Recognition of a Hirschia MarR-family regulator by a designed minibinder

The starting design was a 70-residue minibinder that lay against its target, a MarR-family transcriptional regulator from Hirschia, mainly through its first and third helices. All structures were computed, and every change in binding is a model's estimate of interface quality rather than a measurement.

Target sequence: MSIHSLRVIRPVNQSMSRPVSRGASNSAEESRLYLRESDLDQGASLIRQSARKIRHMVGSVAQEAGLLEAELDTLIELVEMEGCDISELRAHLFAPKQSLARNLNALEKSGYIERVPCPKDGRRRLLNLTESGKEVISKAANGWRDVLLEAYRASGPEVVANAKKLLQHVAKSSPEKDEDS

Starting design: SIEDFDFDDDDGWVGDFARDYLSESDLSDAEIDRLYLEFREAYEEALSDYTDSDEIIDEAFELLEYLVRQ

Computed backbone of the complex, before any changes:
């Protein structure tokens, strides 16, 4: 399909509400998925609101644990990354090195994480949760489980499965990257 | 301690991130060790003027970037 065909797709007298087809990039079914910029903006806003709601529901856990919210966020993310090294955690979080260093230092001083030597490279450290760290995470998990349980019951299993697929696509999308060199 | 330097010694989170930063380069293990020692000596001299705070972390990373860019 040529650039000239794209201009023909926007004929004179077309409604101002004609959707933007940008969300259909990579699709062989061009123009069948009509997405307006406002739909994309609304999607981003809903994701931000949902994350803020979950953070609010666990907010007292940070205060009780003697942590800033960013420090608690880092601790929670380590649940799926236990036994990782710092490079792996940094890449997963998209975090600046300085910010992550501060958060991990605070978590270690608070007794929620520990560093152990990597068996294959004694200069590297692996990150583990302590029992106290796991207890803090358990309290935070109660908070987000309350929110999600209510939402899942209201949505039903098919909606939940489709939303999970959508969110996995958002979370797993990567910047363009050449690893062949 | 400084007088008992060991490449496997625990230099805290600053040390861990410095090693991570150096390992991403096209440097040999020997050159990484040399740069890490140079970083540590300069960092510990700066540390004598500060407490172990966020400001020390910021300065350590600025120093590390300077050393790698040479």
């Amino acid at each position: 399909m040529s650039i000239h065909s794209l201009r023909v797709i926007r004929p004179v007298n077309q409604s101002m509400s004609r959707p933007v087809s940008r969300g259909a990039s990579n699709s062989a079914e061009e123009s069948r998925l009509y997405l307006r910029e406002s739909d994309l903006d609304q999607g981003a806003s809903l994701i931000r609101q949902s994350a803020r709601k979950i953070r609010h529901m666990v907010g007292s856990v940070a205060q009780e644990a003697g942590l800033l919210e960013a420090e608690l966020d880092t601790l929670i993310e380590l649940v799926e990354m236990e036994g990782c090294d710092i490079s792996e955690l940094r890449a997963h979080l998209f975090a600046p090195k300085q910010s992550l260093a501060r958060n991990l230092n605070a978590l270690e001083k608070s007794g929620y994480i520990e560093r152990v030597p990597c068996p294959k490279d004694g200069r590297r450290r692996l990150l583990n949760l302590t029992e106290s760290g796991k207890e803090v995470i358990s309290k935070a998990a109660n908070g987000w489980r309350d929110v999600l349980l209510e939402a899942y019951r209201a949505s039903g299993p098919e909606v939940v499965a489709n939303a999970k697929k959508l969110l996995q696509h958002v979370a797993k999308s990567s910047p363009e990257k050449d690893e062949d060199s | 301690s400084i007088e008992d330097f060991d490449f496997d010694d625990d230099d805290g989170w600053v040390g861990d991130f410095a090693r991570d930063y150096l390992s991403e380069s096209d440097l040999s293990d020997a050159e990484i060790d040399r740069l890490y020692l140079e970083f540590r000596e300069a960092y510990e001299e700066a540390l004598s003027d500060y407490t172990d705070s966020d400001e020390i972390i910021d300065e350590a990373f600025e120093l590390l970037e300077y050393l790698v860019r040479q």

Below, residues numbered up to 70 belong to the binder and higher numbers to the target. On helix 1, W13 and F17 covered a hydrophobic patch around target I86 and L104. Acidic side chains met the target's basic ones: D10 and D16 paired with R115, D20 with R90, E24 with R90 and K97, and D33 of helix 2 with R123. Helix 3 brought D54 and D58 to R102 and laid F61 against K97 and Q98. Each round mutated the best design so far, called the template, and was compared with it.

1. The predicted outcome of D10W+D20E was a loss of binding. Loop residue D10 had formed a salt bridge with target R115, while D20 had touched S87 and paired with R90. Tryptophan removed one charge and glutamate lengthened the reach of the other, but the variant could not be placed reliably, and the cost could not be assigned to either.

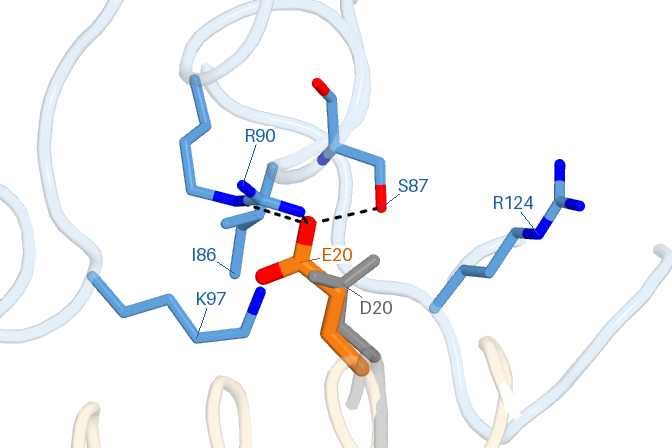
D20E near target I86, S87, R90, K97 and R124, with the old side chain gray, the new one orange and target residues blue, as in all close-ups. The close-ups each come from a single predicted structure, whose polar contacts are dashed; some don't hold up in repeat predictions, and the text doesn't count them.

2. D16N was predicted to reduce affinity. On helix 1, D16 had rested against target I86 and R125 and formed a salt bridge with R115. The variant's position on the target was uncertain. Since asparagine keeps nearly the same shape without the charge, the negative charge was probably what mattered.

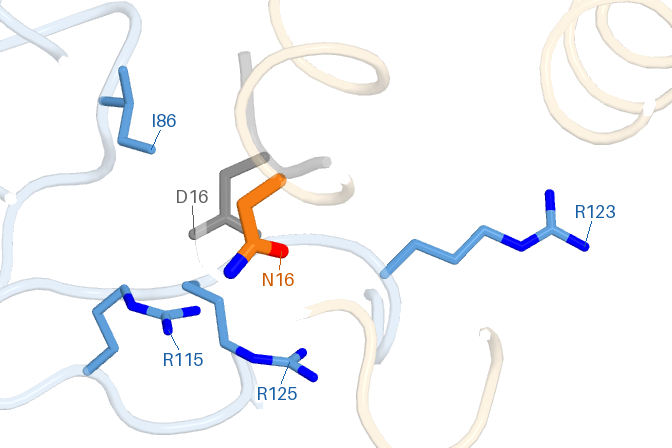
D16N, laid onto the earlier design's pose, with target I86, R115, R123 and R125.

3. For the modelled complex, W13L was an affinity-enhancing change, and it became the template. Tryptophan had spread across target I86, L104, N105, I113, R115 and L127 and hydrogen-bonded to E108. Leucine touched only L104, E108 and R115, while the backbone of neighbouring G12 gained a hydrogen bond to R115. The smaller side chain may have let helix 1 seat more comfortably despite covering less surface.

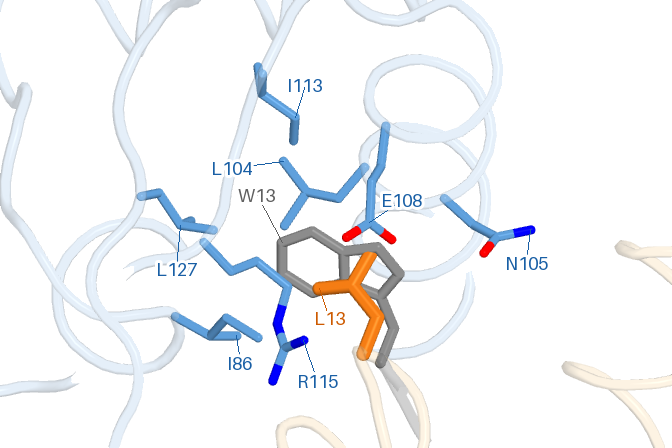
W13L among target I86, L104, N105, E108, I113, R115 and L127.

4. With D9R+S23E in place, the target was predicted to be engaged better, and both mutations were kept. Neither position had held a lasting contact in the template. Afterwards, loop residue R9 only grazed target R125 and E23 on helix 1 had no regular partner, although F17 regained contact with L100. These small shifts did not explain the gain.

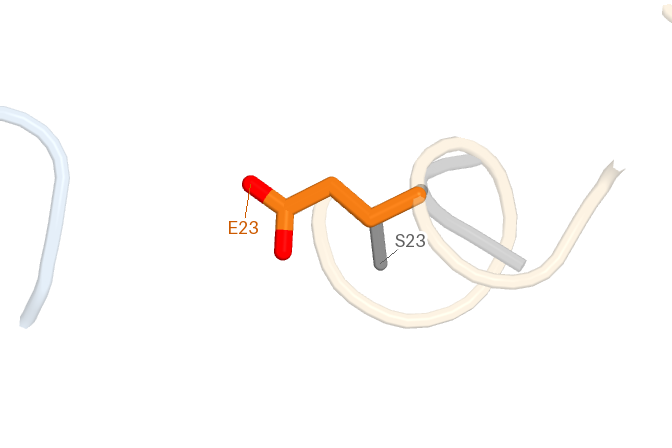
S23E, with no target residue close enough to be drawn.

5. G12D+Y21F+D58E gave a computed loss of binding. Position 12 kept its backbone hydrogen bond to target R115, and F21 lay against K97 as tyrosine had. On helix 3, however, the longer E58 gave up the salt bridge to R102 and merely brushed Q98. The loop also rearranged, with D11 pairing with R115 and R125 while D10 lost R115 and D8 lost R125. Either disturbance could have been responsible.

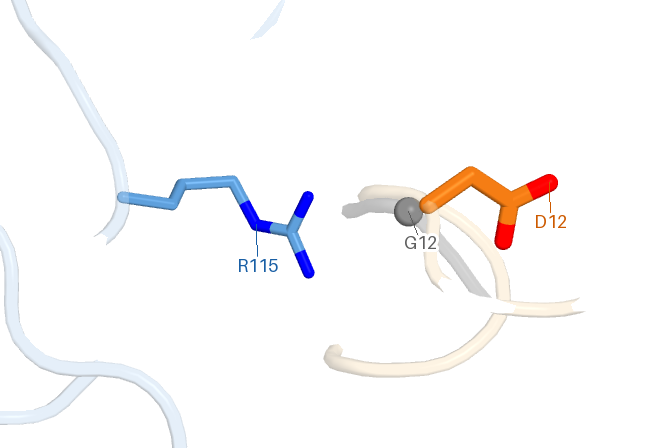
G12D beside target R115.

6. V14M+R19L+D20S, all on helix 1, was predicted to enhance affinity and became the template. M14 made a glancing contact with target A101 where valine had made none. L19 stayed against R123, losing a hydrogen bond to its backbone but removing a positive charge from beside it. S20 exchanged the salt bridge with R90 for hydrogen bonds to S87 and R90, and binder E65 gained a salt bridge with K97 as E24 lost one. Less repulsion and a compact polar fit were plausible, unseparated contributions.

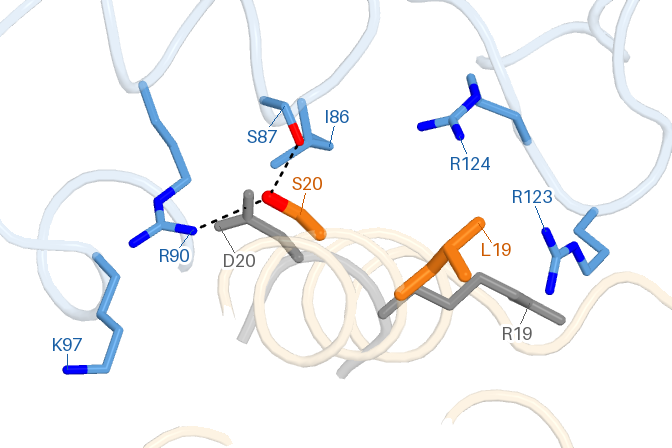
D20S and R19L with target I86, S87, R90, K97, R123 and R124.

7. In the modelled complex, F17W+E23D+E24R was a strongly affinity-reducing change. The larger W17 remained in the hydrophobic patch but traded target L104 for K97. D23 preserved the salt bridge to R124 that E23 had by then acquired. R24 lost the glutamate's pairing with R90, and S20 lost its hydrogen bond to that arginine. Charge reversal beside a basic surface was a likely cause, though the bulkier ring may have contributed.

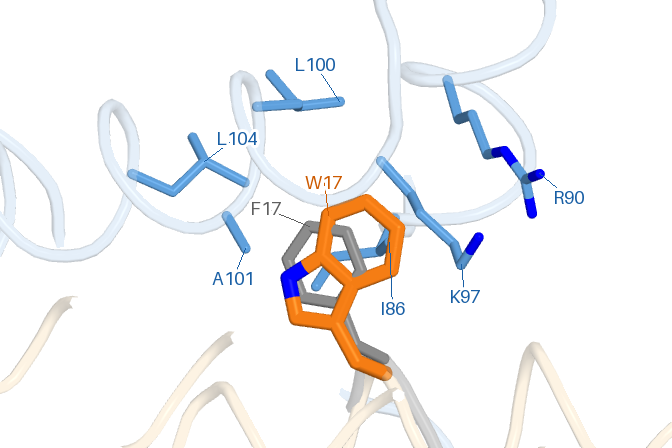
F17W with target I86, R90, K97, L100, A101 and L104.

8. With S53G+L63I+V68I, the target was predicted to be engaged better than by the template, and all three were carried forward. On helix 3, S53 had skimmed target N105 and K109, whereas glycine made no lasting contact; positions 63 and 68 stayed off the interface. The new contacts arose on helix 1, where L13 reached A101 and Y21 leaned on and hydrogen-bonded to R90. The benefit was presumably indirect, through the seating of the helices.

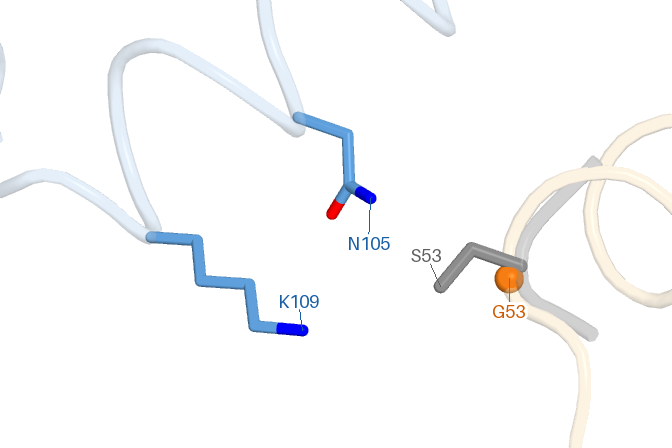
S53G near target N105 and K109.

9. The predicted outcome of F5E+D54K+D58M was weaker binding. Loop position 5 had no regular partner before or after. D54 and D58 had both formed salt bridges with target R102; K54 still touched it, but with a like charge, and M58 lay against Q98 instead. Depriving R102 of its acidic partners was the simplest explanation.

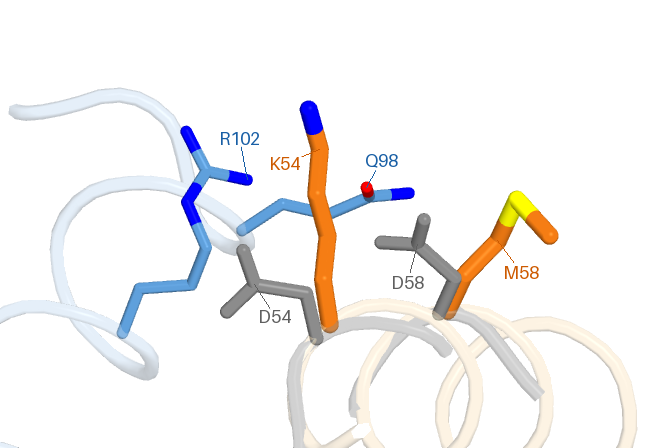
D54K and D58M with target Q98 and R102.

10. D10V+E44D was predicted to reduce affinity sharply. D10 had paired with target R115 and rested on R125, whereas valine made only a faint contact with N105. The loop shifted, bringing R9 to E108, K109 and R115, while F7 left R123. Position 44 on helix 2 remained away from the target, so the loss of the loop's acidic anchor was the likelier cause.

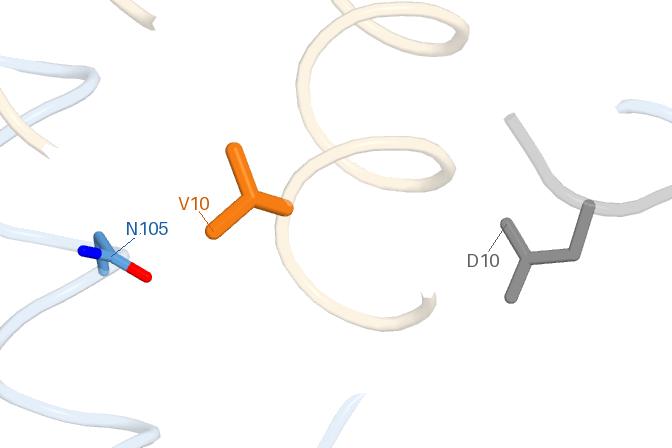
D10V near target N105, with the old binder laid onto the new pose.

11. For the modelled complex, Y21E was affinity-neutral, and the template stood. Tyrosine had lain against target R90 and K97 and hydrogen-bonded to R90. Glutamate formed salt bridges with both, but binder E65 lost its own to K97 and S20 lost some contact with S87. The new interactions apparently replaced old ones without adding to them.

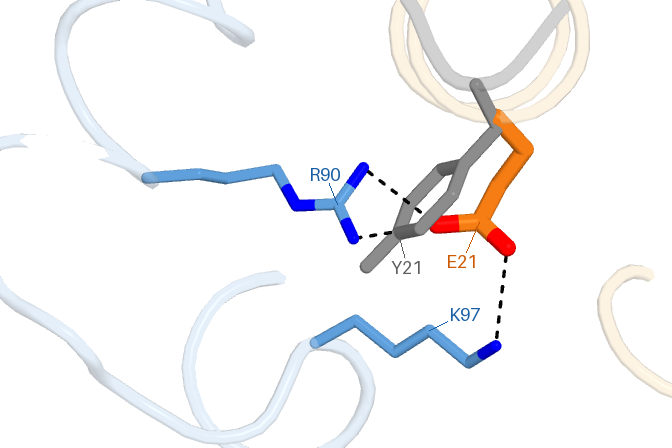
Y21E with target R90 and K97.

12. With L27F+Y36M in place, predicted binding was about equal to the template's, and neither was kept. Loop position 27 and helix 2 position 36 lay off the interface throughout. Binder F7 slipped from target R123 and L13 from A101, evidently at little cost.

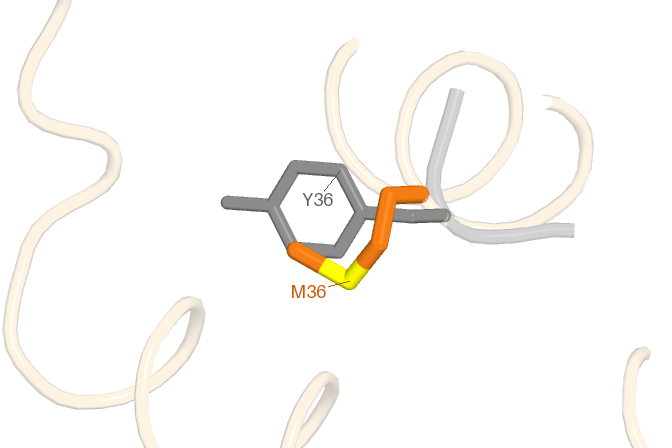
Y36M, with no target residue near enough to be drawn.

13. E65D produced no real change in computed binding and was not retained. The shorter acid on helix 3 still formed the salt bridge with target K97, suggesting that this pairing tolerated either length.

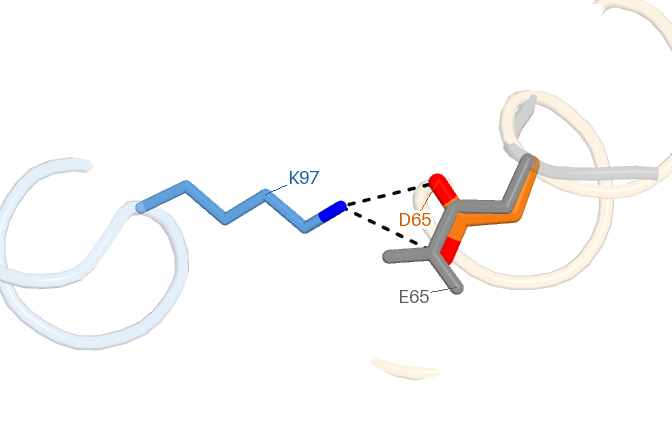
E65D with target K97.

14. I2D+Y21E+E44D was predicted to be affinity-neutral, leaving the template unchanged. Positions 2 and 44 stayed clear of the target, and E21 again replaced the tyrosine's contacts with salt bridges to R90 and K97 while E65 lost K97. The tolerance of E44D here strengthened the inference that D10V had caused the loss in round 10.

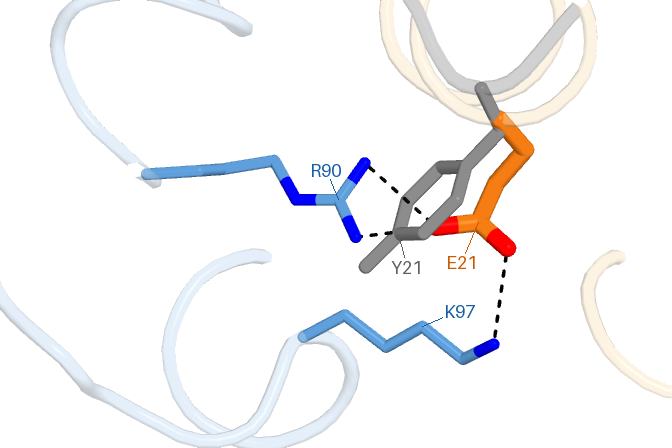
Y21E with target R90 and K97.

15. In the modelled complex, F61T was a strongly affinity-reducing change. The ring on helix 3 had covered target K97, Q98 and A101; threonine reached only Q98, to which it hydrogen-bonded. Binder F17 moved toward K97 and Q98 and away from I86, R90 and L100. F61 therefore seemed both to cover its own patch and to hold F17 in place, roles a small polar group could not fill.

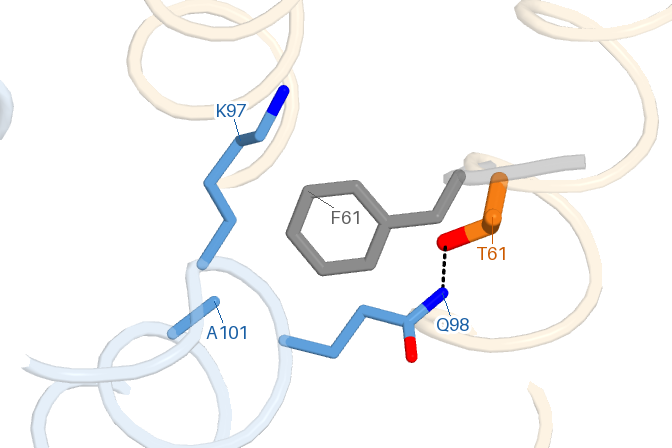
F61T with target K97, Q98 and A101.

16. With D10E+D16I+Y21D, the target was predicted to be engaged far worse. D10 and D16 had shared target R115 and R125, and Y21 had contacted R90 and K97. No dependable arrangement of the complex emerged, so the new contacts were unknown. Removing the charge at position 16 echoed round 2, but the other mutations could also have mattered.

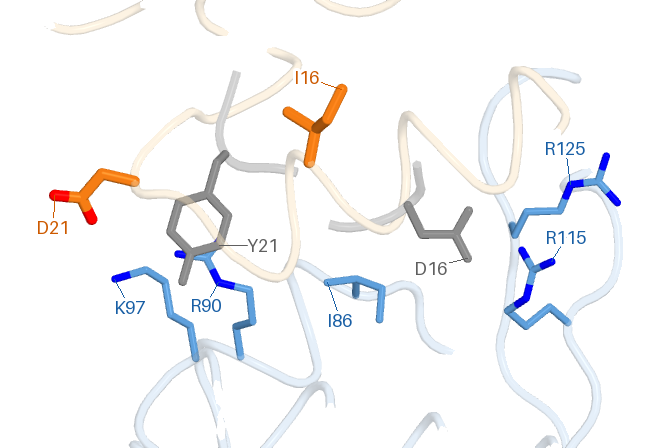
D16I and Y21D, laid onto the earlier design's pose, with target I86, R90, K97, R115 and R125.

17. The predicted outcome of F7E+L13V+F17Y was a large loss of binding. Loop residue F7 had rested on target R123, whereas E7 only brushed R125. V13 kept L104 and N105 but no longer reached A101 or R115. Y17 hydrogen-bonded to the backbone of K97 and, like W17 earlier, lost L104. Poorer hydrophobic packing was a reasonable inference, though no mutation was tested alone.

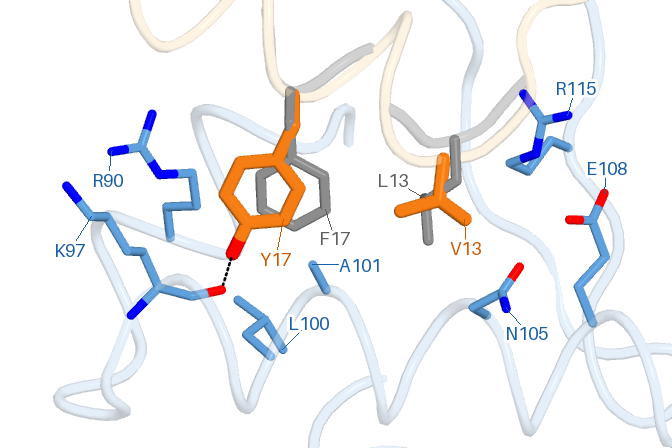
F17Y and L13V with target R90, K97, L100, A101, N105, E108 and R115.

The best design overall came from round 8 and carried D9R+W13L+V14M+R19L+D20S+S23E+S53G+L63I+V68I. It was predicted to bind far better than the starting design, with a confidently modelled interface.

Final design: SIEDFDFDRDDGLMGDFALSYLEESDLSDAEIDRLYLEFREAYEEALSDYTDGDEIIDEAFEILEYLIRQ

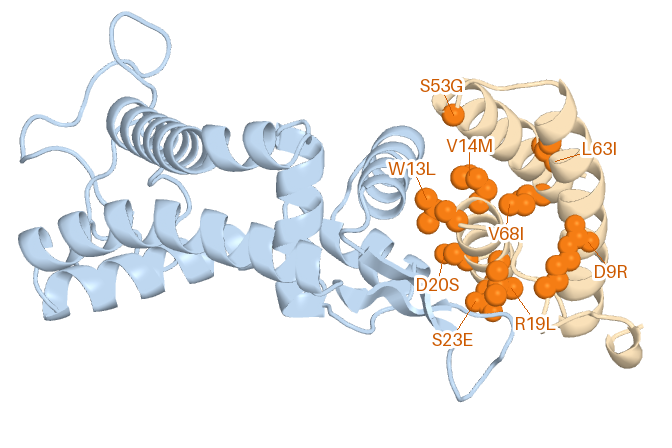
The final complex, with the target pale blue, the binder pale orange and side chains that differ from the start as orange spheres.

For this target, the predictions favored a closely fitted hydrophobic centre surrounded by acidic and polar groups. Binder L13, F17 and F61 formed that centre, covering target I86, L100, A101, L104 and the neighbouring K97 and Q98. Single mutations supported leucine over tryptophan at 13 and phenylalanine over threonine at 61. Valine at 13 and tryptophan or tyrosine at 17 appeared only in combinations predicted to bind much worse.

Around the centre, the predictions favored aspartates at binder positions 10 and 16 for target R115 and at 54 and 58 for R102, with E24 facing R90; the evidence was most direct for D16. E23 and D33 paired with R124 and R123, while L19 and S20, introduced together, supplied a neutral neighbour for R123 and compact hydrogen bonding to S87 and R90. Position 21 accepted tyrosine or glutamate, and 65 either acid. The changes to avoid, by these predictions, were neutralizing or reversing the anchoring acids, enlarging F17, and trading the ring at 61 for a small polar side chain.